# Substitutions in a minibinder against a bacterial cupin

The target is a bacterial cupin.

Target sequence: MEHYTIATVAEQHSDFRRVLWTGKHSQLVIMTVPPGGEIGEEVHEVDQILSFVSGVGEAVVSGDKRKVAQGDLVIVPAGRKHNFINTGPNPLVLYTVYAPAEHADGAIHRTKEQADAMEEAGKDEPPSS

Starting binder sequence: LNAEEAFELRQFLKRLLRSLRRLAKRSGGGRRRALERAIRETQSALRAVRAYEAYLKEEARRQ

Folding the sequences together gives this model.
Amino acid sequence: MEHYTIATVAEQHSDFRRVLWTGKHSQLVIMTVPPGGEIGEEVHEVDQILSFVSGVGEAVVSGDKRKVAQGDLVIVPAGRKHNFINTGPNPLVLYTVYAPAEHADGAIHRTKEQADAMEEAGKDEPPSS
Amino acid sequence: LNAEEAFELRQFLKRLLRSLRRLAKRSGGGRRRALERAIRETQSALRAVRAYEAYLKEEARRQ
């Protein structure tokens, strides 16, 4: 059994992205978006579920915009263009599940810029299935 | 080339890199070296498109 006090764990870290667990069919990740920041516009070939722990932001999925805050959950089906923007004065803290994995196992990206650089270098590839 | 087109090109380059890396892993010798060169050139293109996409989005935001 893998067990996480997930809201507490997500709040205790300030990394832009930190992979907590990678299984055969899914991947658990925590993220923190600083004030004025964003996750960034992307399309994934996997499903993503995002659960917001604290802060306030805006979810943009296929052009549909919705405010998000603590306790909200957003589902991004594979192939959908999306972004998540921190619109508040505090960190936007979340945990997210990809199905299947999208990122390298054990990846830690302190900033969005580092995450982008790791992707470009091929150092953020998920395990082969 | 507008911001949406730059975004789409960035997604295409990301998919291309993923494919090239998988193929290089299964290749050896001169074939692998040629693929690694293609990877490096595609990485440079991705970096340039990402920077241009950011420029276009900032330009549109000011308008």

All structures and effects on binding here are computed from a model's assessment of the interface, not measured.

## 1. What happens with valine in place of the binder's Gln11, asparagine in place of Lys14 and isoleucine in place of Lys57?

Predicted affinity is lower, so the starting design remains the parent. In the parent, Gln11 hydrogen-bonds to target Glu42, Lys14 forms salt bridges with target Glu42 and Glu119, and Lys57 pairs with target Glu41. Losing positive charge beside these glutamates may hurt, but the variant cannot be placed reliably.

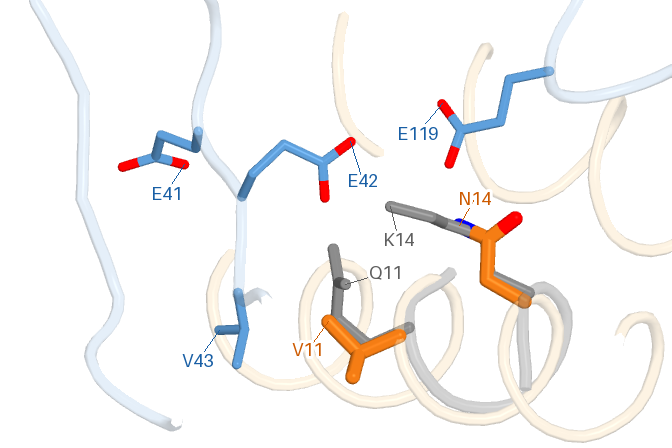
Asparagine in place of Lys14 and valine in place of Gln11 (old side chains gray, new orange), with target Glu41, Glu42, Val43 and Glu119 in blue. Dashes in these pictures mark polar contacts in a single prediction; only those that persist from model to model count as bonds in the text.

## 2. What does aspartate in place of Lys57 do?

It is predicted to impair binding. The salt bridge to target Glu41 disappears, as does binder Gln11's hydrogen bond to target Glu42. Aspartate finds no lasting partner, plausibly because this acidic patch repels it.

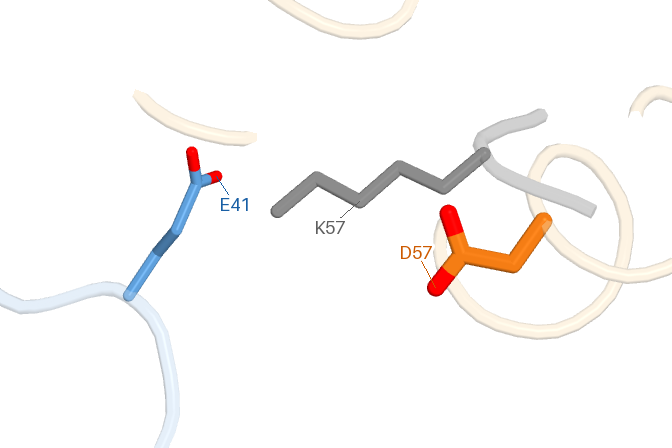
Aspartate in place of Lys57, with target Glu41.

## 3. How does isoleucine in place of Gln11 fare?

Predicted affinity is higher, and this design becomes the parent. Glutamine's hydrogen bond to target Glu42 gives way to packing against Glu42 and Val43. A branched hydrocarbon probably suits the valine and the glutamate's carbon stem better than a polar amide does.

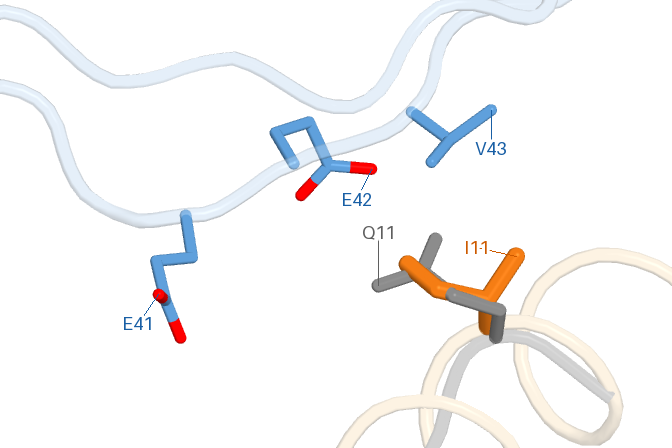
Isoleucine in place of Gln11, with target Glu41, Glu42 and Val43.

## 4. What about serine in place of Ala3, tyrosine in place of Phe12 and lysine in place of Arg21?

Predicted affinity is about the same, and the parent stays. Binder positions 3 and 12 make no steady contact before or after. Lysine loses arginine's salt bridge to target Glu125 but rests against that residue, and the backbone hydrogen bond moves from target Glu120 to Gly122. These exchanges may roughly cancel.

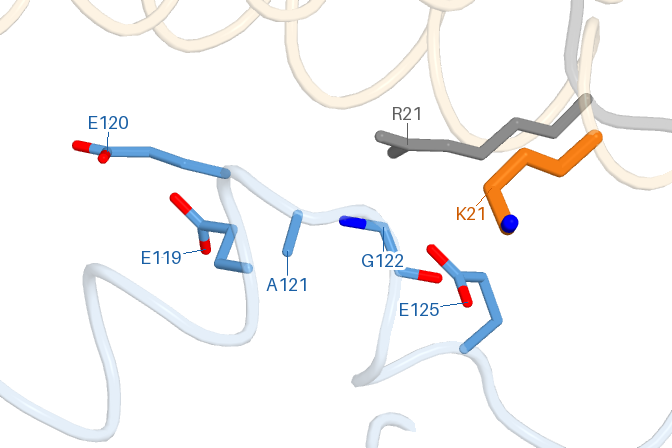
Lysine in place of Arg21, with target Glu120, Gly122 and Glu125.

## 5. What follows from tryptophan in place of Phe7, valine in place of Lys14 and alanine in place of Arg47?

Together they are predicted to impair binding severely. The parent's Phe7 nestles among target Glu41, Glu42, Val43 and Lys81, while its Lys14 and Arg47 form salt bridges, the latter with target Glu120. A bulkier ring and lost charges could both matter, but the modelled placement is too uncertain to tell.

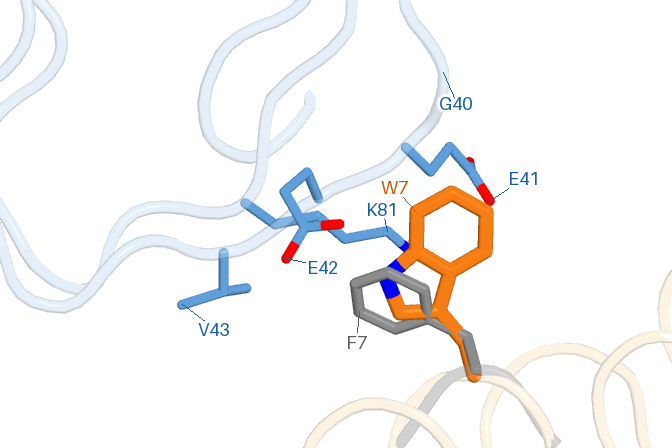
Tryptophan in place of Phe7, overlaid on the parent's pose, with target Glu41, Glu42, Val43 and Lys81.

## 6. How do tryptophan in place of Ile11, phenylalanine in place of Lys14 and lysine in place of Leu46 compare with the parent?

This design has lower predicted affinity. Tryptophan shifts from target Glu42 toward His44 and Glu45, and phenylalanine touches target Glu119 without lysine's salt bridges. Binder Arg10 also loses its hold on target Glu41 and Glu42. Lys46 gains salt bridges to target Glu119 and Glu120, apparently too little to compensate.

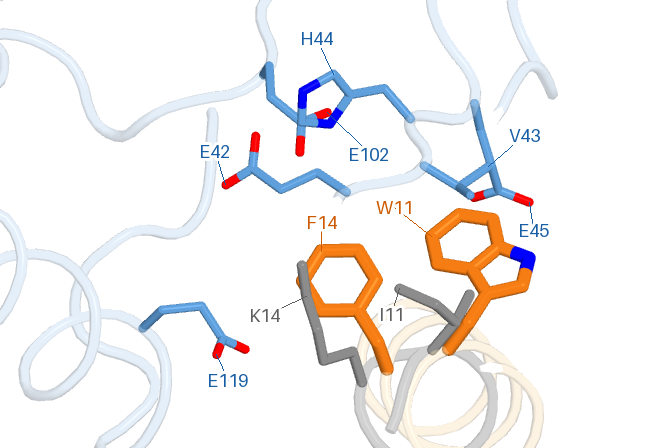
Tryptophan in place of Ile11 and phenylalanine in place of Lys14, with target Glu42 through Glu45 and Glu119.

## 7. What comes of alanine in place of Arg18, valine in place of Arg21 and glutamate in place of Arg47?

The combination is predicted to impair binding. The arginines' salt bridges to target Glu102, Glu125 and Glu120 vanish. Val21 lies against target Glu125, but Ala18 only grazes that residue, and Glu47 hardly reaches target Glu120. Weaker charge attraction is a likely cause, though no substitution can be singled out.

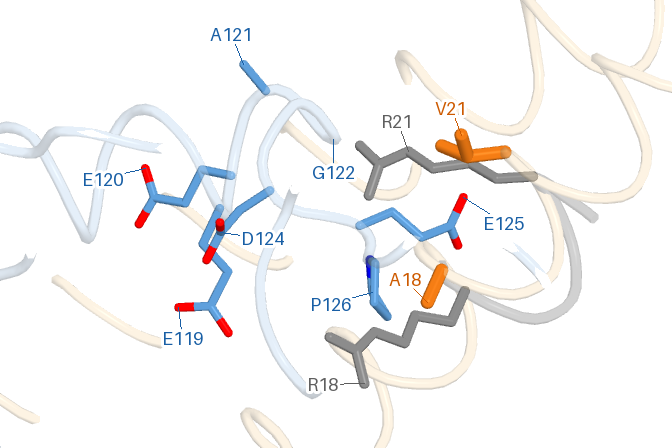
Valine in place of Arg21 and alanine in place of Arg18, with target Glu120, Gly122 and Glu125.

## 8. What is the effect of isoleucine in place of Arg21?

It is predicted to improve binding and is carried forward. Isoleucine gives up arginine's hydrogen bond and salt bridge and settles against target Gly122 and Glu125. Glycine leaves the backbone accessible, which may suit a compact nonpolar neighbor. Elsewhere, binder Lys14 gains a salt bridge to target Glu102, and binder Arg18 and Gln43 gain hydrogen bonds to the target backbone.

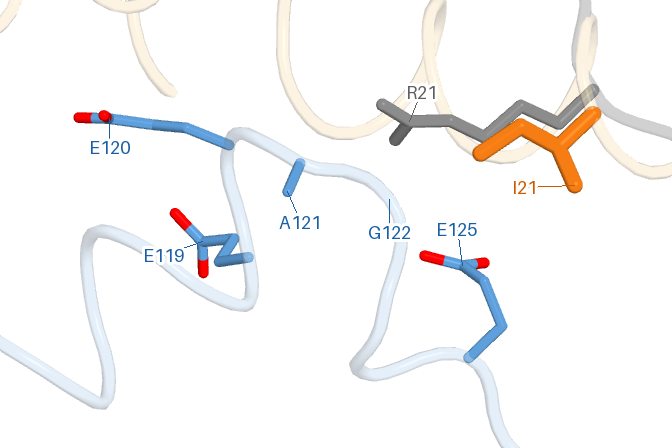
Isoleucine in place of Arg21, with target Glu120, Gly122 and Glu125.

## 9. How does leucine in place of Phe7 fare?

Predicted affinity is lower. Leucine still meets target Glu41 and Lys81 but no longer reaches Glu42 or Val43. The broad aromatic ring seems to cover this loop more fully.

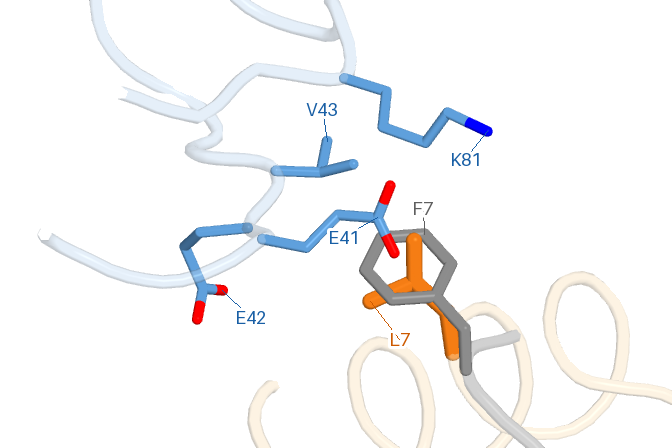
Leucine in place of Phe7, with target Glu41, Glu42, Val43 and Lys81.

## 10. What does leucine in place of Arg15 do?

Predicted binding is essentially unchanged, so arginine stays. Leucine keeps contact with target Glu45 without the salt bridge, suggesting that this charge pair is dispensable. Binder Lys14 meanwhile trades salt bridges with target Glu102 and Glu119 for a hydrogen bond to Val43's backbone.

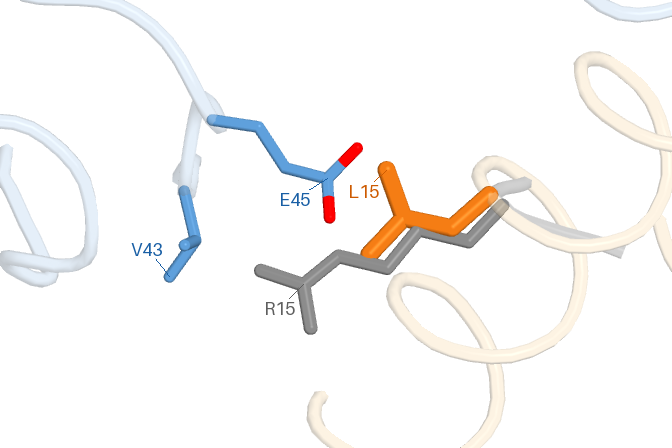
Leucine in place of Arg15, with target Val43 and Glu45.

## 11. What about leucine in place of Glu53?

Predicted affinity holds level, and the substitution is not kept. Glu53 sits near the like charge of target Glu41. Leucine removes that pairing but makes no steady contact itself, so any repulsion may be minor or its relief offset by shifts elsewhere.

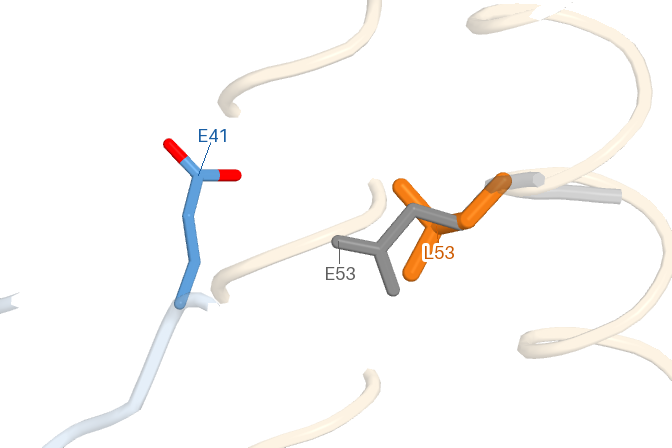
Leucine in place of Glu53, with target Glu41.

## 12. What happens with arginine in place of Leu16, leucine in place of Ile21 and alanine in place of Ser44?

Predicted affinity is higher, and all three pass into the new parent. Leu21 touches target Gly122 and Glu125 as isoleucine does, while binder positions 16 and 44 have no lasting target contact in either design. The contacts do not explain the gain or show which substitution supplies it.

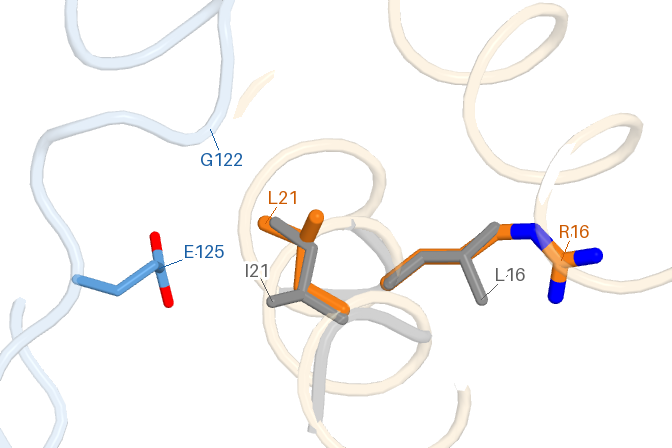
Leucine in place of Ile21 and arginine in place of Leu16, with target Gly122 and Glu125.

## 13. What is the effect of lysine in place of Arg50?

It makes little difference to predicted binding, and the parent stands. Arginine forms salt bridges with target Asp116, Glu119 and Glu120. Lysine keeps the Glu120 bridge and hydrogen-bonds to Asp116's backbone, while binder Arg47 gains a bridge to Glu120. Either positive side chain appears adequate.

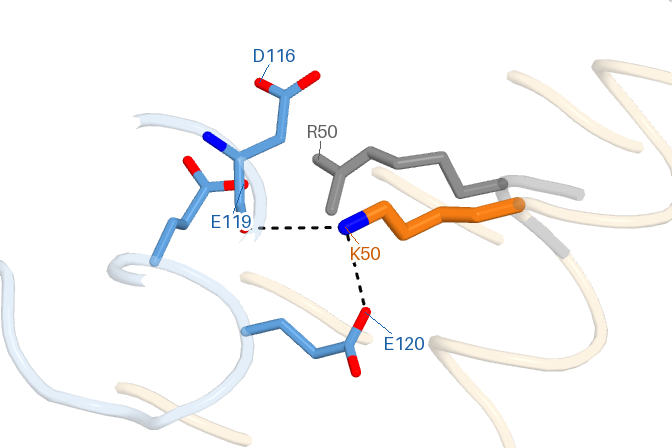
Lysine in place of Arg50, with target Asp116, Glu119 and Glu120.

## 14. What comes of phenylalanine in place of Arg15, threonine in place of Lys25 and isoleucine in place of Arg50?

They are predicted to impair binding. Phe15 lies against target Val43 and Glu45 without a salt bridge, and binder position 25 stays out of steady contact. Ile50 touches target Glu120 but cannot pair with the acidic helix's charges. Since position 15 tolerates losing its charge in design 10, position 50 is the likelier cause, though it is not isolated.

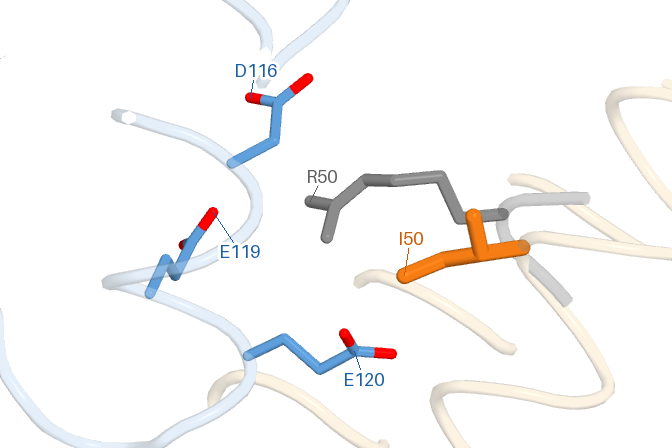
Isoleucine in place of Arg50, with target Asp116, Glu119 and Glu120.

## 15. How do leucine in place of Ile11, glycine in place of Arg15 and valine in place of Arg50 fare?

Predicted affinity is far lower. Leu11 keeps target Val43 but loses Glu42, Gly15 loses target Glu45, and Val50 merely brushes target Glu120. Contact thins on both binder helices at once, which may explain the large drop. Glycine also tends to destabilize helices.

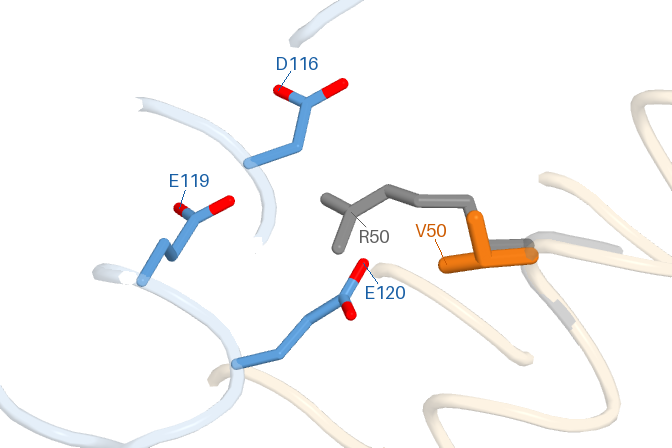
Valine in place of Arg50, with target Asp116, Glu119 and Glu120.

## 16. What does phenylalanine in place of Leu21 do?

This substitution is predicted to impair binding. The ring adds target Ala121 to leucine's contacts with Gly122 and Glu125, but binder Arg50 stops packing against target Glu120. The extra bulk may disturb the neighboring fit.

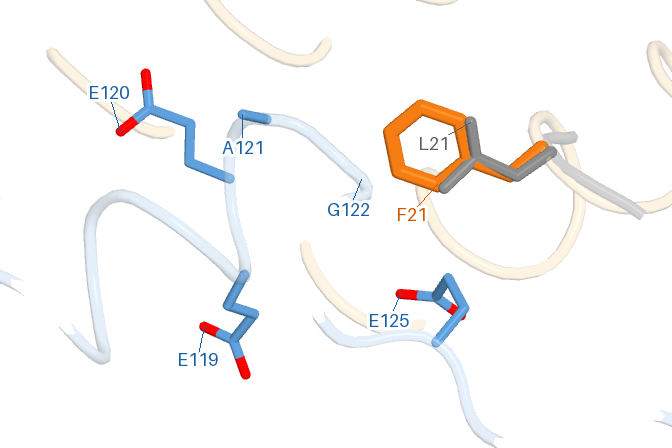
Phenylalanine in place of Leu21, with target Ala121, Gly122 and Glu125.

## 17. What follows from serine in place of Phe7, lysine in place of Arg10 and arginine in place of Ile11?

Predicted affinity is much lower. In the parent, these positions grip the target loop from Glu41 to Val43. The variant sits differently: Ser7 and Lys10 have no stable partners, and Arg11 lies against target Glu125. This suggests that the original cluster helps orient the binder.

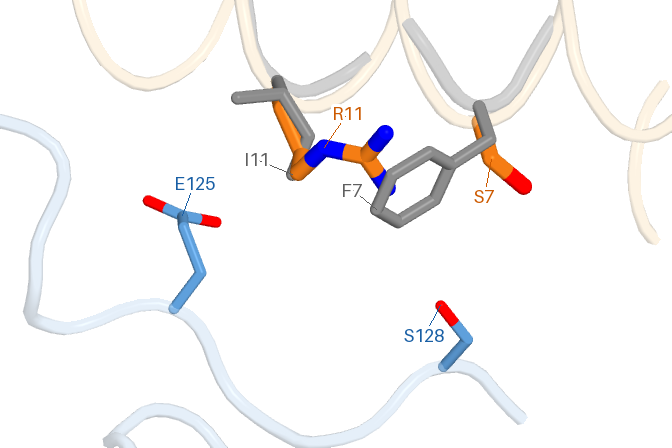
Serine in place of Phe7 and arginine in place of Ile11, with the parent overlaid on the new pose beside target Glu125 and Ser128.

## 18. What about asparagine in place of Leu21?

It is predicted to impair binding, so leucine stays. Asparagine hydrogen-bonds to target Glu125 but loses contact with Gly122, and binder Arg18 loses its salt bridge to Glu125. The polar amide may compete with that arginine while covering less of the loop.

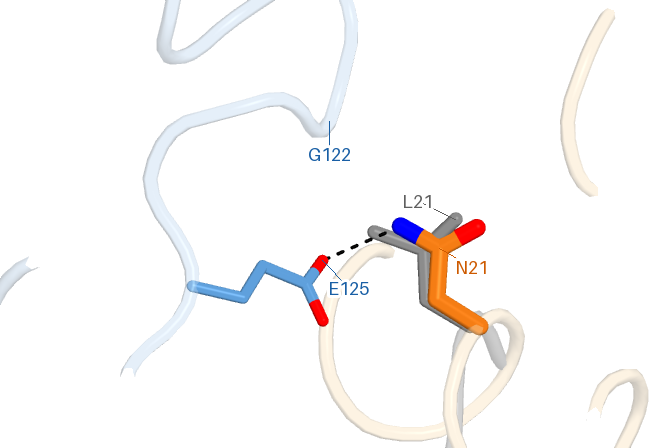
Asparagine in place of Leu21, with target Gly122 and Glu125.

## Which design ranks highest?

Design 12 does, with far higher predicted affinity than the start. It carries isoleucine in place of Gln11, arginine in place of Leu16, leucine in place of Arg21 and alanine in place of Ser44, and its interface is modelled with confidence.

Final binder sequence: LNAEEAFELRIFLKRRLRSLLRLAKRSGGGRRRALERAIRETQAALRAVRAYEAYLKEEARRQ

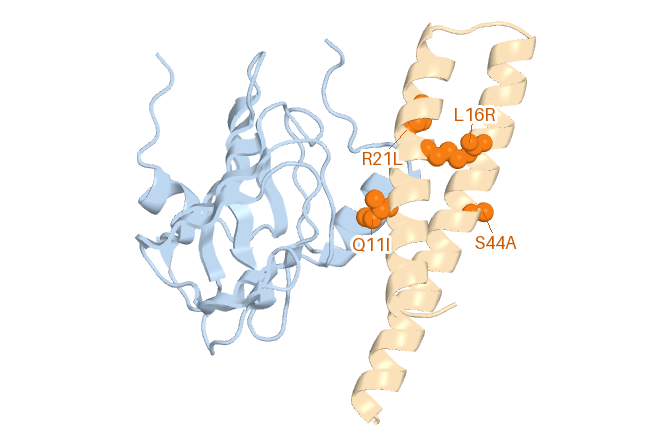
The final complex, with the target pale blue, the binder pale orange and side chains that differ from the start as orange spheres.

## What does this target want from a binder?

The predictions favor positive charge across this acidic site. On the binder's first helix, Arg10 pairs with target Glu42, Lys14 with Glu42 and Glu119, and Arg18 with Glu102 and Glu125. On the second, Arg50 meets the target helix at Asp116, Glu119 and Glu120, where lysine does about as well, and Lys57 reaches target Glu38 or Glu41, depending on the design. Most of these charges are changed only in combination, so their individual worth is uncertain.

The predictions also favor well-sized nonpolar side chains against the target's loops: phenylalanine at binder position 7 and isoleucine at 11 beside target Glu42 and Val43, and leucine or isoleucine at 21 beside target Gly122 and Glu125.

They disfavor leucine at binder position 7, phenylalanine or asparagine at 21, aspartate at 57, and stripping several positive charges from the interface together. The charges at 15 and 53 appear to matter little.